Researcher: The target is a probable RNA 2-phosphotransferase from Pirellulaceae: MIPLTNHPATEKPPVFRLGGMNKRLTRISKYLTFILRHAPQSIGLNLDADGFASVDELVSNANASGKSITVEQVHQVVAGHETPMFALSDDGQRIQAL

The starting antibody Fv, numbered sequentially along its heavy (HC) and light (LC) chains, is: VH: QVQLVQSGAEVKKPGSSVKVSCKASGYTFTDYNMHWVRQAPGQGLEWMGWILPYNGKTQYNEKFKGRVTITADKSTSTAYMELSSLRSEDTAVYYCARMGIDDSYWGQGTTVTVSS VL: DIQMTQSPSSLSASVGDRVTITCKASQNIFDFLAWYQQKPGKAPKSLISSLGSLQSGVPSRFSGSGSGTDFTLTISSLQPEDFATYFCQQDFPSPYTFGQGTKVEIK

In silico complex, binder last:
């Protein structure tokens, strides 16, 4: 689950434990971080001005290079970090690295 | 435990075809690309292609010029590699492998011998 | 396609020696380099997966280093069971390509 923001001054996003991610999800997180922060063009992925990419395009392009990831795994990675590392758009269809 | 179990050794004549199977267990078969890699005697490893069983998408090494066809049967968690128009140079051990972002797992290999 | 060049093609070493094997990519592959061990008559075994993680059950004497185009597999203290051929492999981008291998023989 992506941390939700609310305007109370003391509200903080939920802490997602890293223990919710196995070795596979941890490695997927490392890959997503690399692609979204450093090399989106290496898989032909385009980021918008705010650094967001389509989740479907990310998964499709990663798999076209043999990475074997799923949309469900991407969502699990976003939700699985104790400290948020990624954010989804309001409709859940786009992703950015934080 | 992830296991990939391949069909048995084959002896083939030039010009024929071979179809090797790879039955997967211990993971969600449809979530991972399945690769085929071969190794000629005394030689290195050569990537042949992959399939993503979820949607049947494939990519092939152009070296094989359309002689390779990779398929998957989701109901049996089994991938197949068919190599047609066999030549003596196709004599090799053929491996299936789950490769990608995760740890790699390899089948035991299938020896294909092409001789007249 | 990315060419992977290993060196040396073979080496002989004694038990306890530090062994290094190098792998050079024809273009930048960042950290997407894996290492495999293969013993005669057996399938390859993953030692170090792409992005540099040691695979479970692999002894800590195996380590990988490098980034970009130049990579090294190190065996810090060679053991008798380390007699094998070692391959590097890139997975960035597809298609996957392998080095030609380095045969390690124990004196």
């Amino acid at each position: 689950m992506i941390p939700l923001t609310n305007h109370p001054a003391t509200e903080k996003p939920p802490v997602f434990r890293l223990g919710g991610m196995n070795k596979r999800l941890t490695r997927i997180s490392k890959y997503l971080t690399f692609i979204l922060r450093h090399a989106p063009q290496s898989i032909g992925l385009n980021l918008d001005a705010d650094g967001f990419a389509s989740v479907d395009e990310l998964v499709s392009n990663a798999n076209a290079s043999g990475k074997s990831i799923t949309v469900e795994q991407v969502h699990q990675v976003v939700a699985g970090h104790e400290t948020p590392m990624f954010a989804l758009s309001d409709d859940g269809q786009r992703i950015q690295a934080l | 435990q992830v296991q990939l179990v391949q069909s048995g050794a084959e002896v083939k004549k030039p010009g024929s075809s071979v179809k090797v199977s790879c039955k997967a267990s211990g993971y969600t078969f449809t979530d991972y690309n399945m690769h085929w890699v071969r190794q000629a005697p005394g030689q290195g490893l050569e990537w042949m292609g992959w399939i993503l069983p979820y949607n049947g998408k494939t990519q092939y090494n152009e070296k094989f010029k359309g002689r390779v066809t990779i398929t998957a049967d989701k109901s049996t968690s089994t991938a197949y590699m068919e190599l047609s128009s066999l030549r003596s140079e196709d004599t090799a051990v053929y491996y299936c492998a789950r490769m990608g972002i995760d740890d790699s797992y390899w089948g035991q290999g299938t020896t294909v011998t092409v001789s007249s | 396609d990315i060419q992977m060049t290993q060196s040396p093609s073979s080496l002989s070493a004694s038990v306890g020696d530090r062994v290094t094997i190098t792998c050079k990519a024809s273009q930048n592959i960042f950290d997407f380099l894996a290492w495999y061990q293969q013993k005669p008559g057996k399938a390859p075994k993953s030692l170090i997966s792409s992005l540099g993680s040691l695979q479970s059950g692999v002894p800590s004497r195996f380590s990988g280093s490098g980034s970009g185009t130049d990579f090294t597999l190190t065996i810090s203290s060679l053991q008798p069971e380390d007699f094998a051929t070692y391959f590097c492999q890139q997975d960035f981008p597809s298609p996957y390509t392998f080095g030609q291998g380095t045969k390690v023989e124990i004196k």

Modeller: Every structure and binding outcome here comes from prediction, not measurement.

Researcher: Is HC D102Y, in CDR-H3, predicted to give a better binder?

Modeller: No, a worse one, so the start remains the working design. Neither version is placed reliably on the target, so contacts cannot say why.

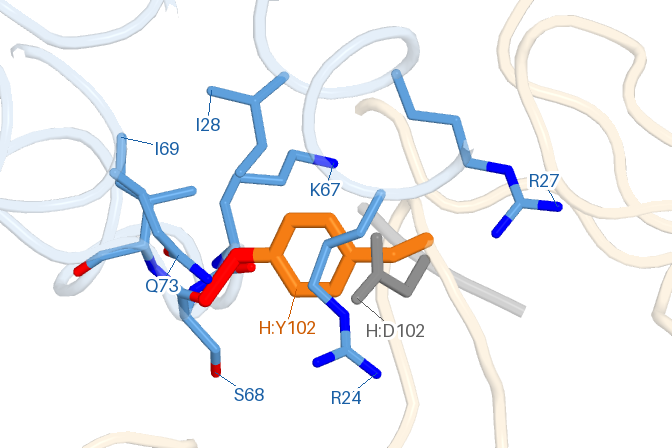
HC D102Y near target Arg24, Arg27 and Gln73, with the old side chain gray, the new one orange and target residues blue. Throughout, dashed lines are the polar contacts of just the one model drawn; the text counts only contacts that most of the models share.

Researcher: Is HC I101D, next door, better, worse or the same as the working design?

Modeller: About the same in prediction, and it is not kept. A hydrophobic side chain becomes acidic, but the binding position remains uncertain.

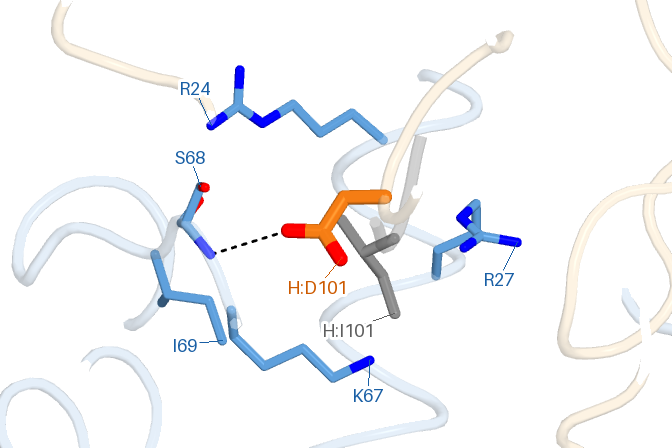
HC I101D near target Arg24, Arg27 and Lys67, with the old binder laid onto the new pose.

Researcher: Does LC S50G, in CDR-L2, make the binder less effective?

Modeller: Yes, it is predicted to be less effective, so LC Ser50 stays. Glycine may loosen the loop, but there is no dependable pose to check that against.

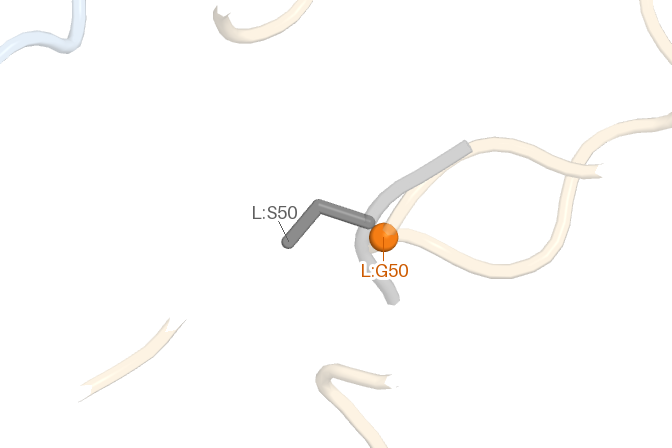
LC S50G, with no target residue close enough to draw.

Researcher: Is LC Q55E, in the same loop, expected to bind better?

Modeller: Yes, and it becomes the working design. The complex now has a credible pose, yet LC Glu55 makes no consistent target contact. Added negative charge might suit this site, which is rich in arginine and lysine, but that is an inference.

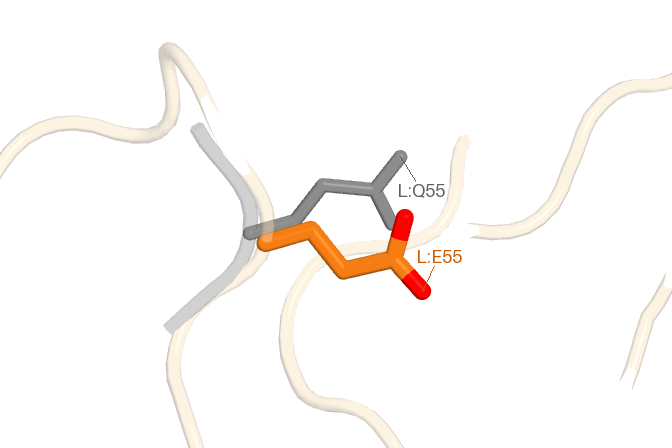
LC Q55E, with the old binder laid onto the new pose and no target residue near enough to show.

Researcher: How does HC D102G compare with that design?

Modeller: It is predicted to be better and is carried forward. HC Asp102 rests against target Arg24, forms a salt bridge with it and hydrogen-bonds to target Gln73, whereas glycine only grazes target Arg27. Losing contacts does not explain a gain. Perhaps CDR-H3 settles more easily with a small, flexible residue here, which would also fit the poorer result with tyrosine.

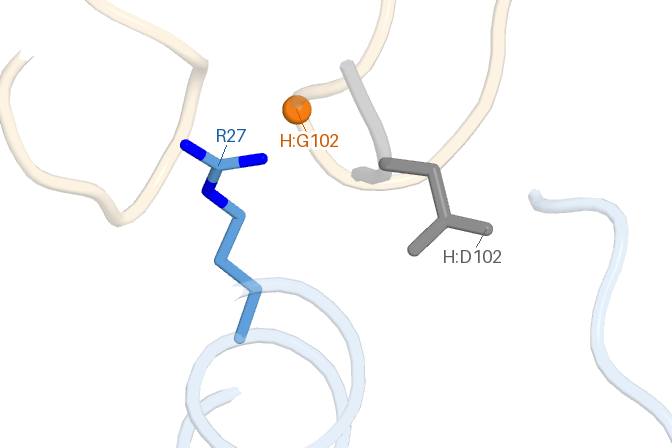
HC D102G beside target Arg27, with the old binder laid onto the new pose.

Researcher: Does HC N33H, in CDR-H1, weaken binding?

Modeller: No, predicted binding is far better, and the change joins the working design. Asparagine lies against target Gly66 and hydrogen-bonds to target Ser68 through both backbone and side chain. Histidine keeps all of that, adds a hydrogen bond to the backbone of target Asn63, and fits against target Asn63, Lys67 and Ser68. Its ring probably covers more of this helix end and loop while still supplying polar partners.

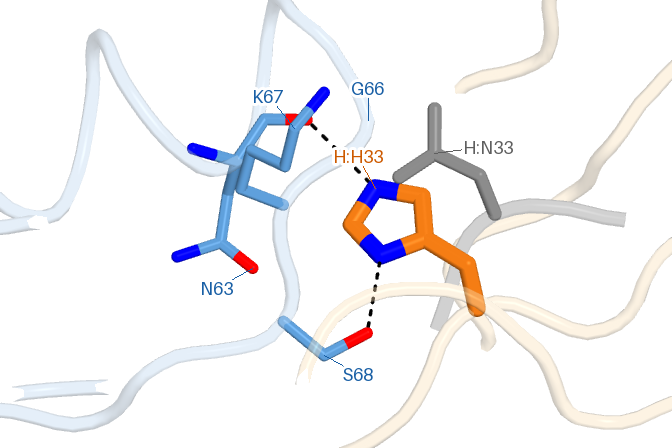
HC N33H with target Asn63, Gly66, Lys67 and Ser68.

Researcher: Is the framework change LC S49A predicted to be an improvement?

Modeller: No, it is comparable, so serine stays. Alanine still touches target Arg27 but lacks the hydroxyl that hydrogen-bonds to it, suggesting that this bond contributes little.

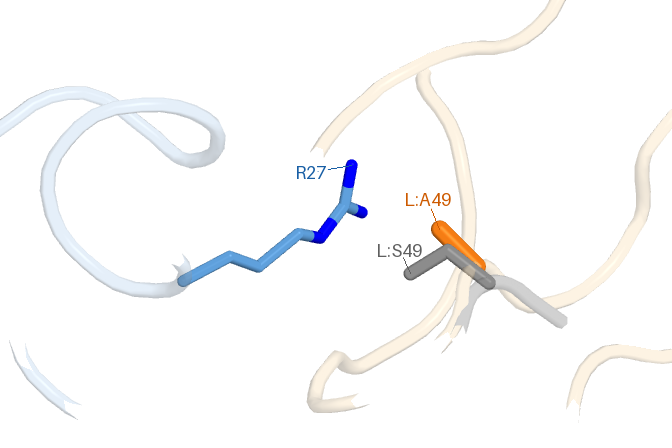
LC S49A beside target Arg27.

Researcher: Are HC R98Q and LC F32L together better, worse or the same?

Modeller: Worse in prediction, and both are dropped. In CDR-H3, HC Arg98 sits near the similarly charged target Arg24, while glutamine has no stable contact. In CDR-L1, LC Phe32 lies against target Tyr31, Phe34 and Lys67, of which leucine reaches only Phe34. Elsewhere, LC Asp91 gains a salt bridge to target Lys67, and HC Asp31 loses touch with target Thr70. Losing the aromatic ring may outweigh any relief of repulsion, but neither change is tested alone.

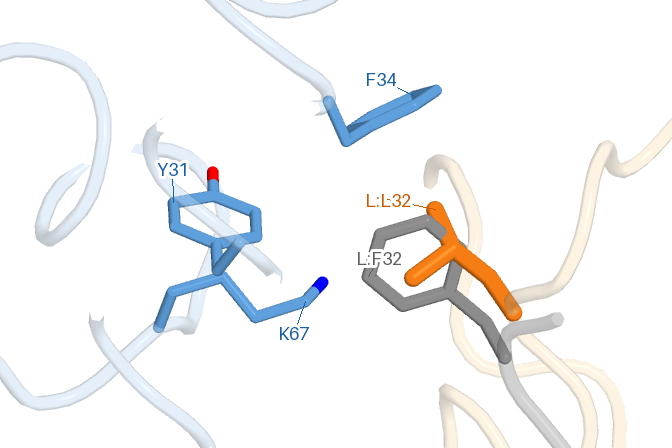
LC F32L with target Tyr31, Phe34 and Lys67.

Researcher: Does HC I101A render the binder less effective?

Modeller: No, it is modelled as about equally effective, and is not adopted. Alanine keeps the backbone hydrogen bond to target Arg24 but gives up isoleucine's packing against target Arg27, Ile28, Tyr31 and Lys67. The salt bridge from HC Asp103 to target Arg27 also goes, as does the close approach of HC Arg98 to target Arg24. Less repulsion might compensate, though the contacts do not fully explain the tolerance.

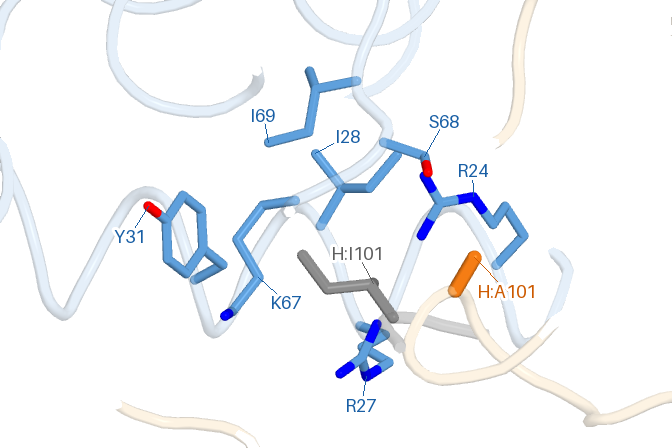
HC I101A with target Arg24, Arg27, Ile28, Tyr31 and Lys67.

Researcher: Is the design with LC F32Y and LC L51I predicted to be the better binder?

Modeller: No, it is predicted to be worse, so neither is kept. Tyrosine retains phenylalanine's partners. In CDR-L2, LC Leu51 lies against target Lys30 and Tyr31, with a backbone hydrogen bond to the lysine, while isoleucine holds no lasting contact. LC Ser49 also stops packing against target Arg27, although LC Asp91 gains the salt bridge to target Lys67. Either the added hydroxyl or isoleucine's branching near the backbone could disturb the fit along this helix.

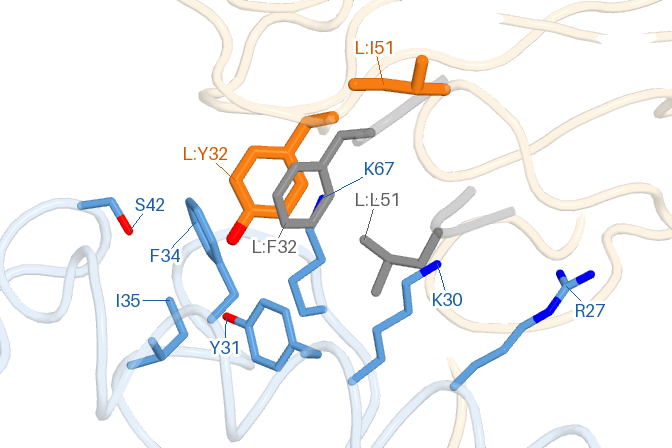
LC F32Y and LC L51I with target Lys30, Tyr31, Phe34 and Lys67.

Researcher: Where does LC S49P with LC S56N stand against the working design?

Modeller: About level in prediction, so both serines stay. Proline touches target Arg27 without serine's hydrogen bond. In CDR-L2, LC Asn56 hydrogen-bonds to target Lys23, which serine only brushes. HC Ile101 also loses its backbone bond to target Arg24, so gains and losses may cancel.

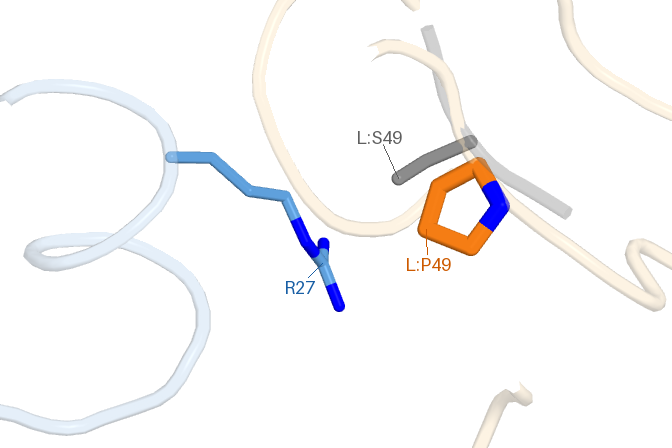
LC S49P beside target Arg27.

Researcher: Do HC I101T and LC L51F together reduce binding?

Modeller: No, computed binding is about equal, and the working design stands. Threonine keeps only target Lys67 among isoleucine's partners, but adds a hydrogen bond to the backbone of target Ser68. Phenylalanine reproduces leucine's contacts with target Lys30 and Tyr31, so there seems to be room for a ring.

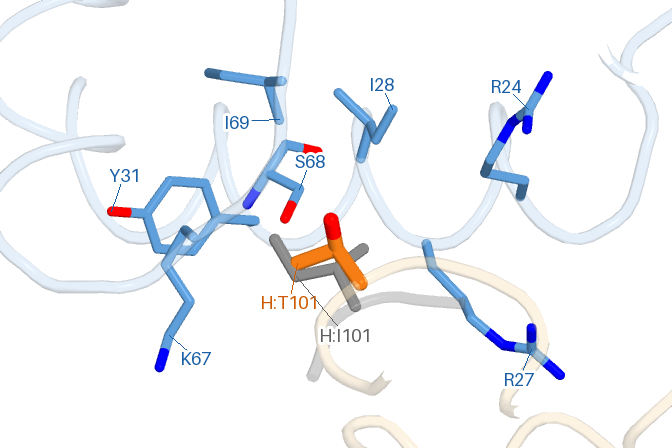
HC I101T with target Arg24, Tyr31, Lys67 and Ser68.

Researcher: Is LC L51E expected to bind better?

Modeller: No, comparably, and leucine stays. Glutamate trades the contacts with target Lys30 and Tyr31 for packing against target Arg27. LC Asp91 gains its salt bridge to target Lys67, while HC Lys57 leaves target Ala64. Leucine's contacts therefore look replaceable, and their loss alone may not explain the design containing LC L51I.

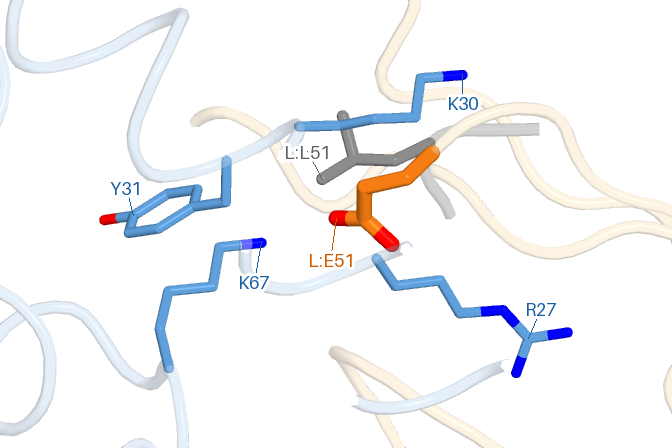
LC L51E with target Arg27, Lys30 and Tyr31.

Researcher: Is HC I101L with LC Y96V better, worse or the same?

Modeller: Better in prediction, and both enter the working design. Leucine keeps the backbone bond to target Arg24 and the packing against target Ile28, Tyr31 and Lys67, but not Arg27. In CDR-L3, LC Tyr96 hydrogen-bonds to the backbone of target Ser65 and Gly66, whereas valine has no persistent contact. HC Lys57 also leaves target Ala64. These losses do not explain the gain, and neither change can be credited alone.

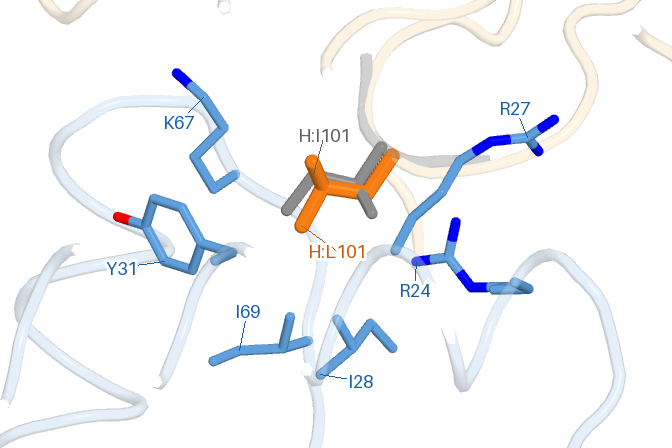
HC I101L with target Arg24, Ile28, Tyr31 and Lys67.

Researcher: Does LC S49G make that binder less effective?

Modeller: No, it is predicted to be about as effective, and is not kept. Glycine loses serine's hydrogen bond and scarcely reaches target Arg27. That arginine instead gains a hydrogen bond with the backbone of HC Gly102 and a salt bridge with LC Glu55, which may compensate.

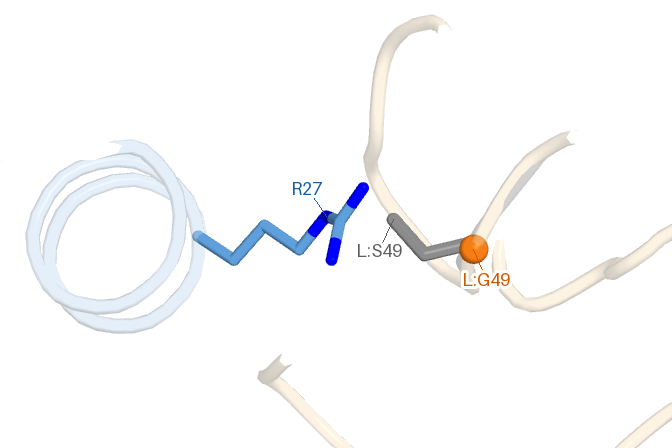
LC S49G beside target Arg27.

Researcher: Which design is best overall?

Modeller: The one carrying HC N33H, I101L and D102G with LC Q55E and Y96V. It is predicted to bind far better than the start, with a confidently modelled interface: VH: QVQLVQSGAEVKKPGSSVKVSCKASGYTFTDYHMHWVRQAPGQGLEWMGWILPYNGKTQYNEKFKGRVTITADKSTSTAYMELSSLRSEDTAVYYCARMGLGDSYWGQGTTVTVSS VL: DIQMTQSPSSLSASVGDRVTITCKASQNIFDFLAWYQQKPGKAPKSLISSLGSLESGVPSRFSGSGSGTDFTLTISSLQPEDFATYFCQQDFPSPVTFGQGTKVEIK

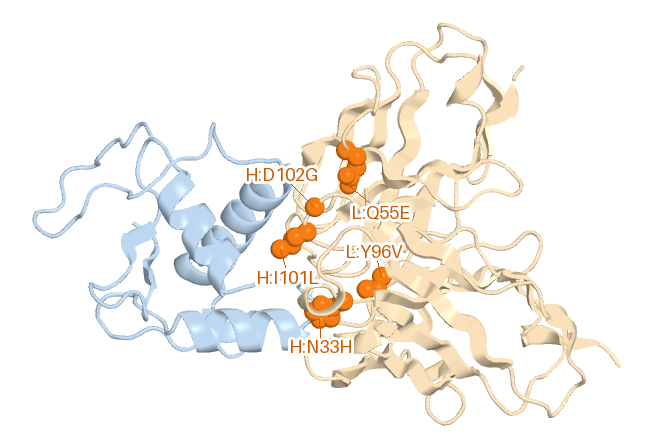
The final complex, with the target pale blue, the binder pale orange and side chains that differ from the start as orange spheres.

Researcher: What does this target want from a binder?

Modeller: Most clearly, the predictions favor histidine at HC 33, a polar ring that packs and hydrogen-bonds along the target's Asn63 to Ser68 stretch. They also favor glycine at HC 102 and glutamate at LC 55, despite little direct contact, and HC Leu101 paired with LC Val96.

Hydrophobic side chains carry much of the remaining modelled interface. HC Trp50 and Leu52 cover target Asn63, Ala64 and Gly66. HC Leu101 and LC Phe32 meet target Tyr31 and Lys67, while LC Phe30, Phe32 and Phe92 gather around target Phe34. HC Asp103 supplies an acidic partner for target Arg27.

LC 49, LC 51 and HC 101 tolerate several kinds of side chain. The predictions argue against tyrosine at HC 102 and glycine at LC 50, though without reliable poses. They also suggest keeping LC Phe32, since both designs replacing it fare worse, each with a second change. An extra salt bridge or hydrogen bond does not by itself ensure better predicted binding.